# Designing a minibinder for the TrpR-like protein YerC/YecD

Target, YerC/YecD: MNDKLKDNQTDLLFAAILSLESIEECYAFFEDISTIAEMKSLAQRFQVALMLRRGHTYADICQVTGVSTATISRVNRCLEYGADGYRMVLDRLEQSGQLPETDDRLDNSHENRRNNH

Starting minibinder: EVDADALLDAGEGLTPAERDALRLQSLQQDLEFIRERLAETQASIRELEAQGAESESNPMLRHLRRQEPSFKRKRRDVIADIARVRARMRARQ

Modelled complex:
Amino acid sequence: MNDKLKDNQTDLLFAAILSLESIEECYAFFEDISTIAEMKSLAQRFQVALMLRRGHTYADICQVTGVSTATISRVNRCLEYGADGYRMVLDRLEQSGQLPETDDRLDNSHENRRNNH
Amino acid sequence: EVDADALLDAGEGLTPAERDALRLQSLQQDLEFIRERLAETQASIRELEAQGAESESNPMLRHLRRQEPSFKRKRRDVIADIARVRARMRARQ
């Protein structure tokens, strides 16, 4: 009984998340269950994962997001060696056309930094 | 040290020997990450099983049992990469 309650609590949270039907509902739920600062931190790590997937350099990612290189490396290790959660979600968003096309700070107004490799 | 990934990403001015040393350091950090994830996965499986959980009725246990062989495979691959880099470094010197 008690071990079922522990498992049910996590499953119930994920069922609640899966019941959300709009970005507005996501904002409301995550603002209540966490804080605005925590929500922004999660969004920042997701942006780092997206930029890494798109081949941006650490310098580009630091410029756009303000995160440390240690944070970038940690997210990158999750992408490469983690539970495949980032890859699964990013694949789905790309296939459905929901990923943003470009980062305005890294448009072609400056030189070809991505080709320094 | 902790800057190996950033230096490899920038790539500027690295000799092949310097690049190999930094890549080795980065791969060792990869291995540590995988080992920690694997240990956490294995400990969580043991705790759930001790509580009587079974895969048919426990999505978390099912997830963890799927992840364990994936982490083991990734560990094996990184260990092989480390050996390859060390062999290249020895052949150069």
């Amino acid at each position: 009984m008690n071990d079922k309650l522990k498992d049910n609590q996590t499953d119930l949270l994920f069922a609640a998340i899966l019941s959300l039907e709009s970005i507005e509902e996501c904002y409301a739920f995550f603002e209540d269950i966490s804080t605005i600062a925590e929500m922004k931190s999660l969004a920042q790590r997701f942006q780092v994962a997206l930029m890494l997937r798109r081949g941006h350099t650490y310098a580009d990612i630091c410029q756009v997001t303000g995160v440390s290189t240690a944070t970038i490396s940690r997210v990158n290790r999750c992408l490469e060696y983690g539970a495949d959660g980032y890859r699964m979600v990013l694949d789905r968003l790309e296939q459905s056309g929901q990923l943003p096309e470009t980062d305005d700070r890294l448009d072609n107004s400056h030189e070809n930094r991505r080709n320094n490799h | 040290e902790v800057d190996a990934d950033a230096l490899l990403d920038a790539g500027e001015g690295l000799t092949p020997a310097e690049r190999d040393a930094l890549r080795l350091q980065s791969l060792q950090q990869d291995l540590e990450f995988i080992r920690e994830r694997l240990a956490e996965t294995q400990a969580s499986i043991r705790e759930l099983e001790a509580q009587g959980a079974e895969s048919e009725s426990n999505p978390m246990l099912r997830h963890l049992r799927r992840q364990e062989p994936s982490f083991k495979r990734k560990r094996r691959d990184v260990i092989a990469d480390i050996a390859r880099v060390r062999a290249r470094m020895r052949a150069r010197q």

All structures and binding outcomes here are computed predictions, not measurements.

## Mutant 1: D30->A

The binder bearing D30->A is predicted to stick to the target less well than the incumbent, which is the starting design. Binder D30, in helix 2, forms a salt bridge with target R77 and lies against target Y81, to which it hydrogen bonds. Alanine can make neither bond, which may explain why the mutant has no reliable docked position. The edit is dropped.

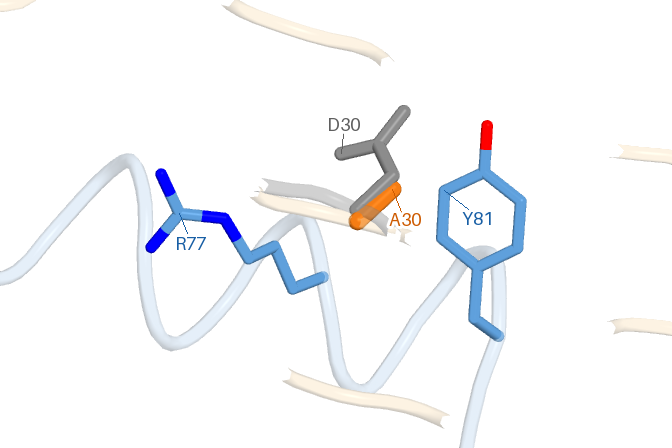
D30->A beside target R77 and Y81, with the old side chain gray, the new one orange and target residues blue. Throughout, dashed lines are the polar contacts of just the one model drawn; some don't hold up in repeat predictions, and the text doesn't count them.

## Mutant 2: K74->N

With K74->N, the modeled binder holds the target more firmly. In helix 3, lysine touches target Y81, hydrogen bonds to the G82 backbone and pairs with D84. Asparagine keeps only the Y81 contact. The lost bonds do not explain a gain, though a shorter side chain may be easier to accommodate here. This mutant becomes the incumbent.

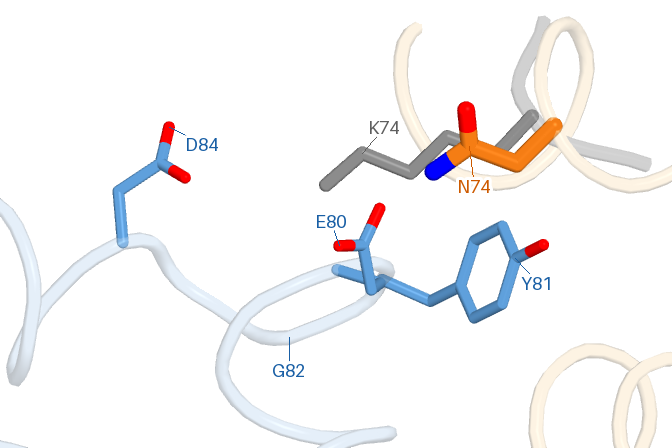
K74->N with target E80, Y81, G82 and D84.

## Mutant 3: D9->N, Q51->A, F71->Y

Together, D9->N, Q51->A and F71->Y are expected to leave the binder binding less tightly. In helix 1, N9 keeps the hydrogen bond to the backbone of target Y58, loses contact with T57 and gains a backbone hydrogen bond with N116 in the target's tail. Binder A51 gives up glutamine's hydrogen bond to target D3, while Y71 rests on target G82 as phenylalanine does. The edits cannot be judged separately, and none is kept.

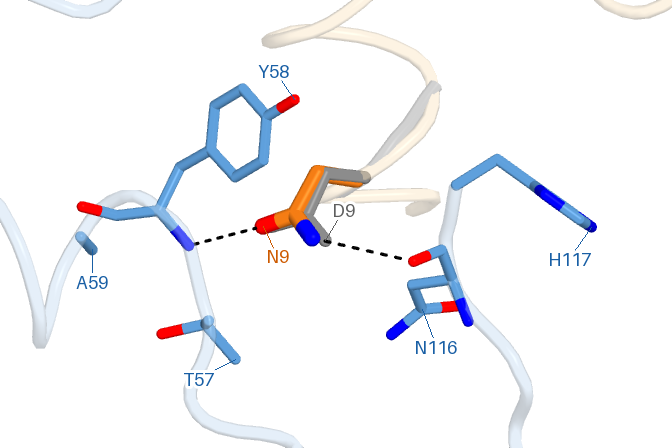
D9->N with target T57, Y58, A59, N116 and H117.

## Mutant 4: E1->I, D30->Q, R37->A

After E1->I, D30->Q and R37->A, predicted affinity worsens sharply, and the binder's placement becomes uncertain. In the incumbent, E1 has no lasting target contact and R37 only grazes target C78, G82 and A83. Neutral glutamine at binder position 30 cannot form the salt bridge to target R77. That is a plausible cause given mutant 1, but the other edits may contribute. The incumbent stays.

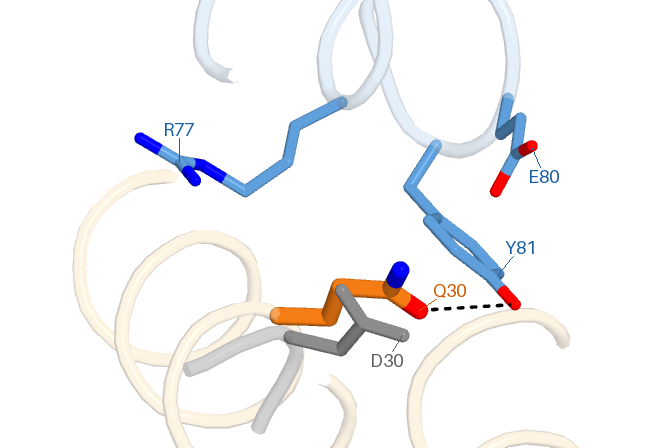
D30->Q with target R77, E80 and Y81.

## Mutant 5: S26->Q

Modeling suggests that, upon S26->Q, the binder loses much of its affinity. Binder S26, one helical turn before D30, brushes target R77. With glutamine there, no dependable complex emerges. The longer side chain may crowd the arginine where it meets binder D30. Serine is retained.

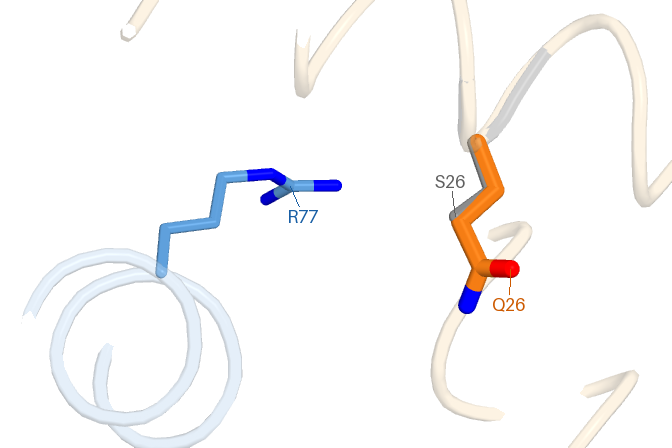
S26->Q near target R77, with the mutant laid onto the earlier design's pose.

## Mutant 6: M60->H

The binder bearing M60->H is predicted to stick better than the incumbent. At this helix 3 position, methionine has no consistent target contact in the incumbent, whereas histidine lightly touches target D7. A ring that can donate a hydrogen bond plausibly suits an aspartate, although the contact is faint. The edit is carried forward.

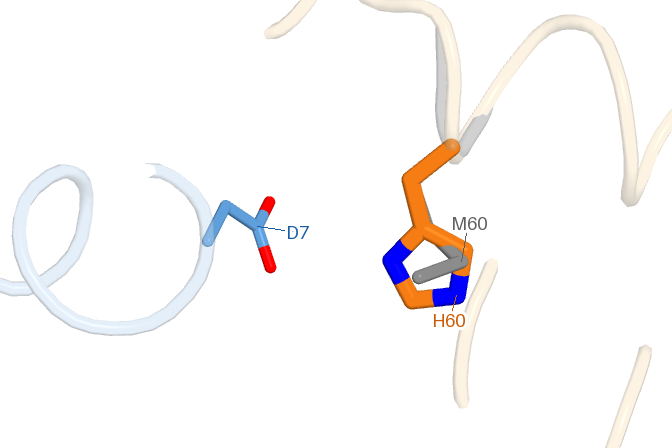
M60->H beside target D7.

## Mutant 7: Q29->G, F71->Y

With Q29->G and F71->Y, the binder is computed to hold the target more firmly. Glycine in helix 2 gives up glutamine's hydrogen bond to target R77 and only skims that residue. Tyrosine in helix 3 preserves the aromatic contact with target G82, whose lack of a side chain lets a ring approach the backbone. Extra room around R77 may help, but neither edit can be credited alone. Both enter the incumbent.

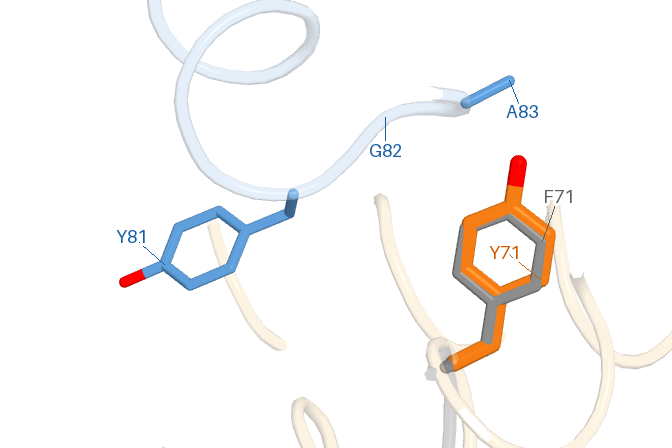
F71->Y with target Y81, G82 and A83.

## Mutant 8: S70->H

S70->H is expected to leave the binder binding less tightly. Serine, in helix 3, makes no regular contact, while histidine hydrogen bonds to the backbone of target G82. Elsewhere, binder E47 comes near target D3, bringing negative charges together. That repulsion, or the cost of fitting a ring beside the target loop, may outweigh the new bond. The edit is discarded.

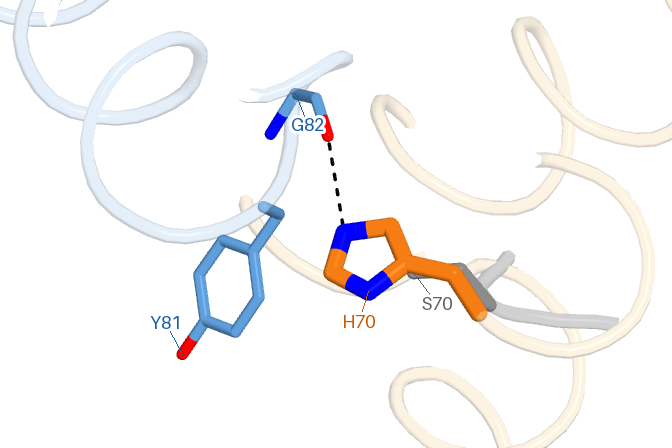
S70->H with target Y81 and G82.

## Mutant 9: L22->A, S70->H

For L22->A with S70->H, predicted affinity falls steeply. Neither position has a persistent target contact before or after, but binder A6 loses its contact with target T69. Since S70->H alone costs less, L22->A seems to add harm, perhaps by removing hydrophobic support between the binder's helices. Neither edit is kept.

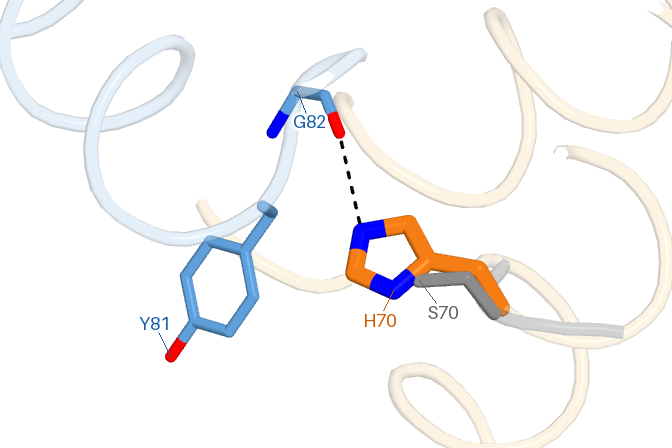
S70->H in the double mutant, with target Y81 and G82.

## Mutant 10: V2->Y, Q51->L, A53->V

Modeling suggests that, upon V2->Y, Q51->L and A53->V, the binder loses affinity. Position 2 gives up a light touch on target T69. Binder L51, in helix 2, lies against target D3 and K4, where glutamine only grazes D3, and V53 in the following loop newly meets target K4. These charged residues may be poor partners for hydrophobic side chains, though no edit is isolated. The incumbent stands.

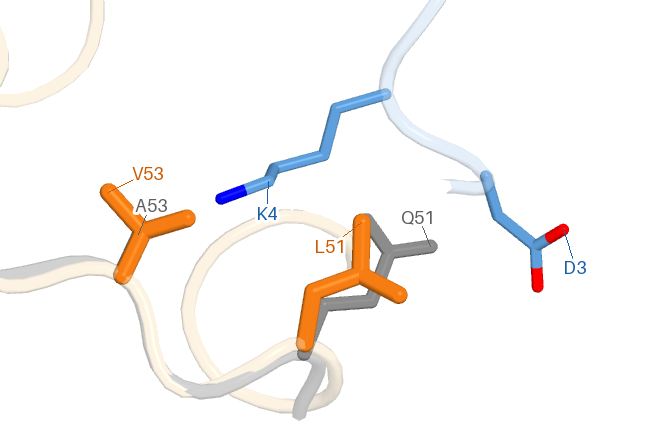
Q51->L and A53->V with target D3 and K4, the old binder laid onto the new pose.

## Mutant 11: E47->A

The binder bearing E47->A is predicted to stick about as well as the incumbent. Glutamate, in helix 2, has no stable target contact. Alanine just reaches target D3, and binder Q51 gains a hydrogen bond to the backbone of target K4. These peripheral contacts appear to add little, and E47 stays.

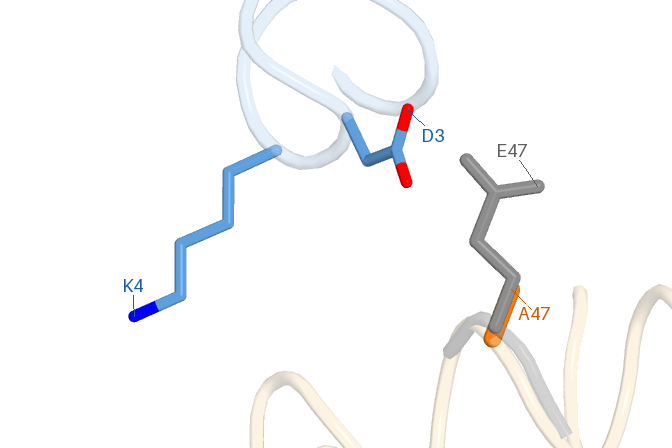
E47->A with target D3 and K4.

## Mutant 12: Q51->N

With Q51->N, the modeled binder holds the target about as firmly. Both amides make only glancing contact with target D3, so shortening the side chain plausibly matters little. Binder H60 settles against target D7, without a clear overall benefit. The incumbent is unchanged.

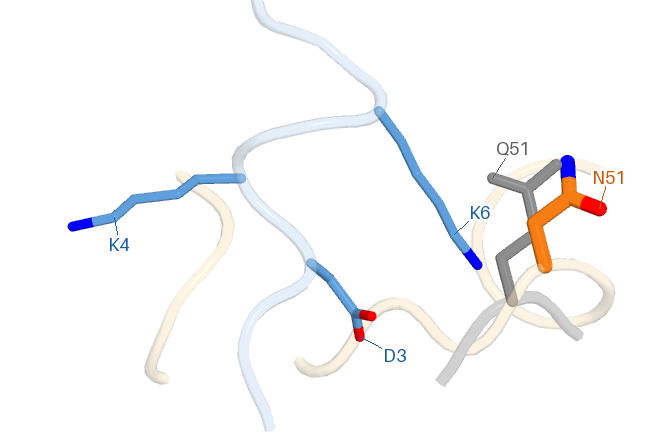
Q51->N with target D3, K4 and K6.

## Mutant 13: E1->D, D3->V, S26->G

E1->D, D3->V and S26->G are expected to leave the binder binding far less tightly. Binder D1 newly brushes target R77, while binder positions 3 and 6 both lose touch with target T69. G26 keeps the backbone hydrogen bond that the incumbent's S26 makes to target R77. A displaced helix 1, or a helix 2 loosened by another glycine, could be responsible. All three edits are dropped.

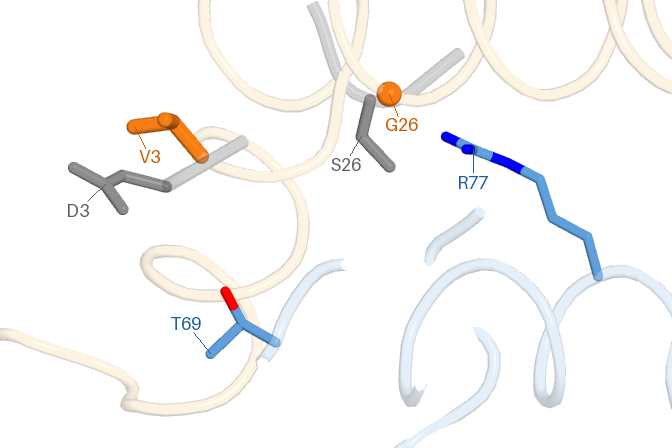
S26->G and D3->V with target T69 and R77.

## Mutant 14: N74->R

On N74->R, predicted affinity drops sharply. Arginine keeps asparagine's contact with target Y81 and adds hydrogen bonds to the Y81 and G82 backbones and a salt bridge to D84. It resembles the original lysine, which also fares worse than asparagine. Long, positive side chains may pay more in lost hydration and mobility than these bonds return. N74 remains.

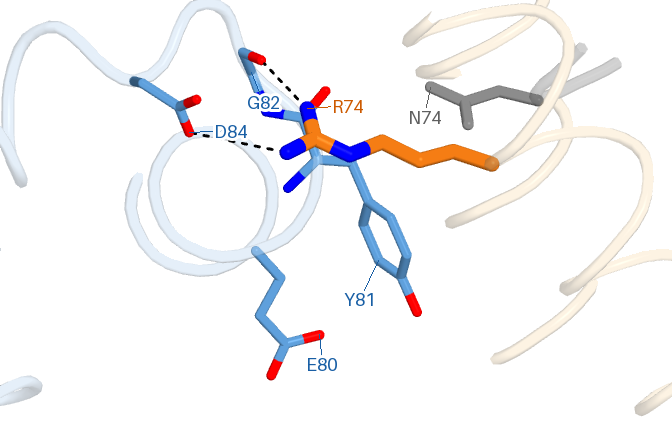
N74->R with target E80, Y81, G82 and D84.

## Mutant 15: G29->I

Modeling suggests that, upon G29->I, the binder loses affinity. Isoleucine presses against target R77, which glycine only skims. Meanwhile, binder S26 loses its backbone hydrogen bond to R77, and binder D30 loses its hydrogen bond to target Y81. The branched side chain seems to disturb this polar network, so glycine stays.

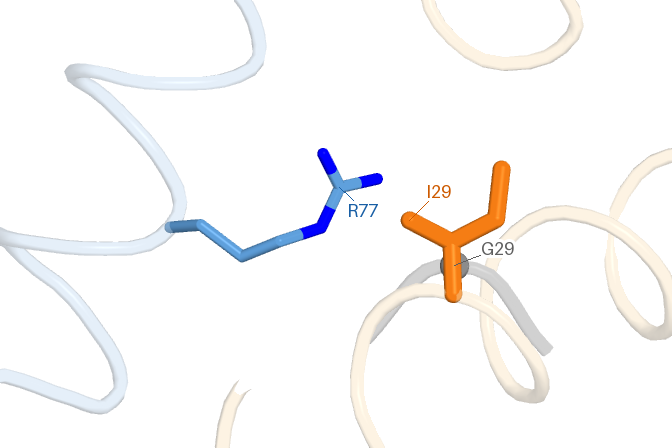
G29->I beside target R77.

## Mutant 16: R37->Q, L48->I

The binder bearing R37->Q and L48->I, both in helix 2, is predicted to stick far less well than the incumbent. Glutamine removes a like-charge approach to target R74 and grazes target N76, while isoleucine loses leucine's faint contact with target D7. The binder also shifts on the target. Such small contact changes do not explain the large loss, and both edits are discarded.

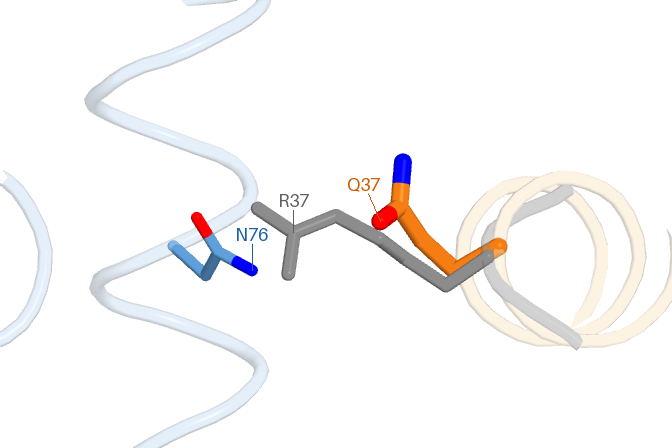
R37->Q near target N76, with the old binder laid onto the new pose.

## Mutant 17: R35->E, N58->S, Q67->F

With R35->E, N58->S and Q67->F, the binder is computed to hold the target more firmly. Binder position 35 stays clear of the target, and loop position 58 loses a light contact with target D7, against which binder H60 now rests. In helix 3, phenylalanine covers target A83 and D84, where glutamine meets only A83. Broader coverage of this loop may help, but no mutant isolates it. All three edits join the incumbent.

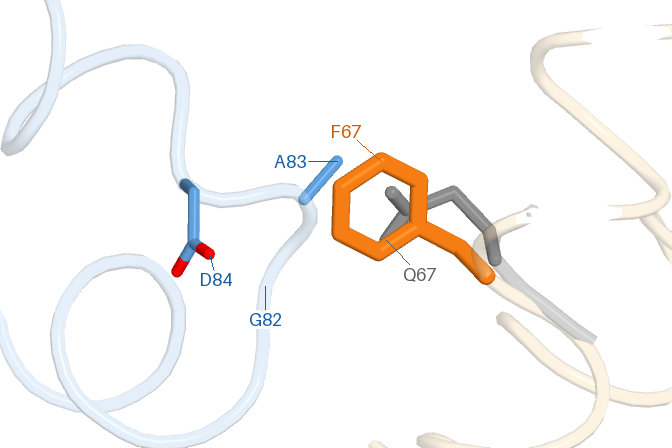
Q67->F with target G82, A83 and D84.

## Mutant 18: A6->I, D9->L, N74->V

A6->I, D9->L and N74->V are expected to leave the binder binding much less tightly. V74 still touches target Y81, but the binder shifts and helix 1 loses much of its hold. I6 lacks alanine's contacts with target Y58 and T69, L9 lacks aspartate's contacts with target T57 and Y58, and binder D5 parts from target S73. Added bulk and the lost hydrogen bond to the Y58 backbone are plausible causes, though they cannot be separated. The incumbent stays.

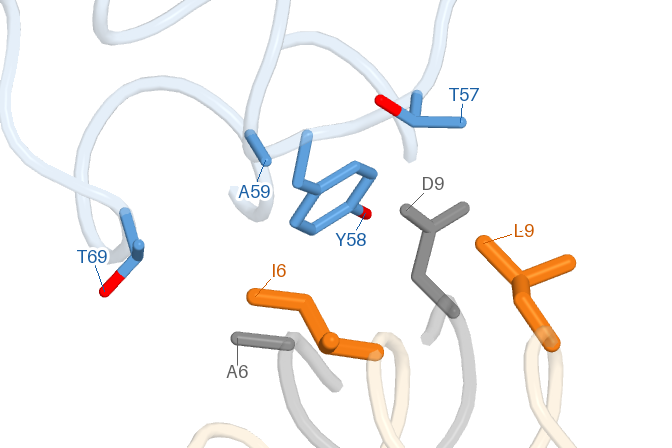
D9->L and A6->I with target T57, Y58, A59 and T69.

## Mutant 19: D30->W

After D30->W, predicted affinity worsens greatly. Tryptophan spreads over target N76, R77, E80 and Y81, and removes aspartate's like-charge approach to E80. Binder D3 also gains a hydrogen bond to target S73, and binder F33 reaches target G82. However, the R77 salt bridge, the Y81 hydrogen bond and binder S26's backbone bond to R77 all disappear. As with alanine, losing the carboxylate seems decisive. D30 is retained.

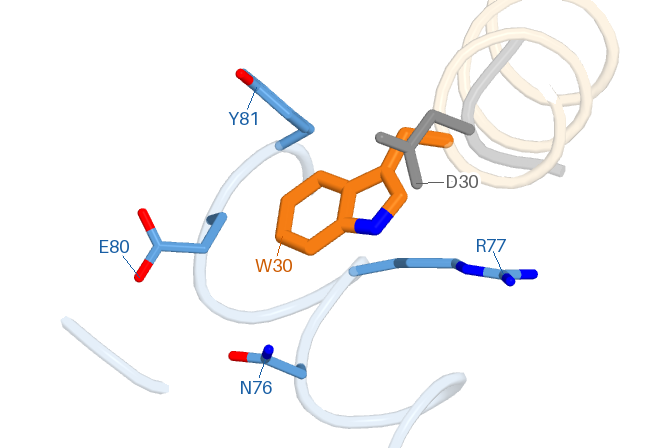
D30->W with target N76, R77, E80 and Y81.

## What the predictions favor

The best design is mutant 17, which carries Q29->G, R35->E, N58->S, M60->H, Q67->F, F71->Y and K74->N. Its interface is modeled with confidence, and it is predicted to bind far better than the start.

Final minibinder: EVDADALLDAGEGLTPAERDALRLQSLQGDLEFIEERLAETQASIRELEAQGAESESSPHLRHLRRFEPSYKRNRRDVIADIARVRARMRARQ

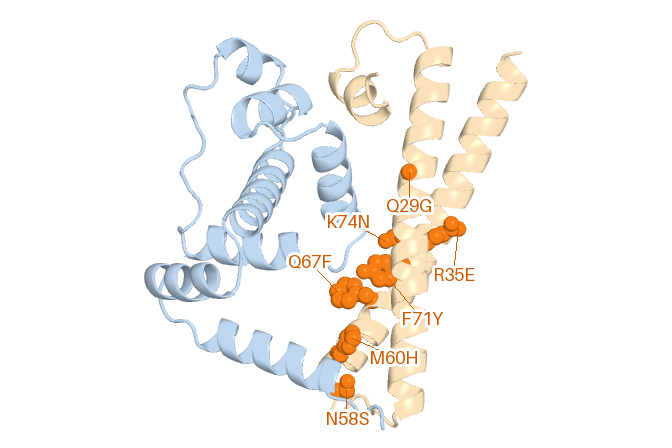
The final complex, with the target pale blue, the binder pale orange and side chains that differ from the start as orange spheres.

The predictions favor an interface centered on target R77 and Y81. Binder D5 and D30 offer carboxylates to R77, and D30 also hydrogen bonds to Y81. Small residues at binder positions 26 and 29 appear to leave room for this network, while hydrophobic F33, I34 and V78 and compact, neutral N74 surround Y81.

On one flank, small A6 fits against target Y58 and T69, and binder D9 and D5 hydrogen bond to the target's Y58 backbone and S73, respectively. On the other, aromatic F67 and Y71 cover the target loop from G82 to D84, although neither is tested alone. Binder H60 supplies a hydrogen-bonding partner for target D7.

The predictions disfavor replacing binder D30, adding bulk at positions 26, 29 or 70, and placing a long, positive side chain at 74. Combined edits also suggest caution with large hydrophobic residues at binder positions 6 and 9 or facing target D3 and K4. Extra contacts are a poor bargain when they displace the polar bonds around target R77 and Y81.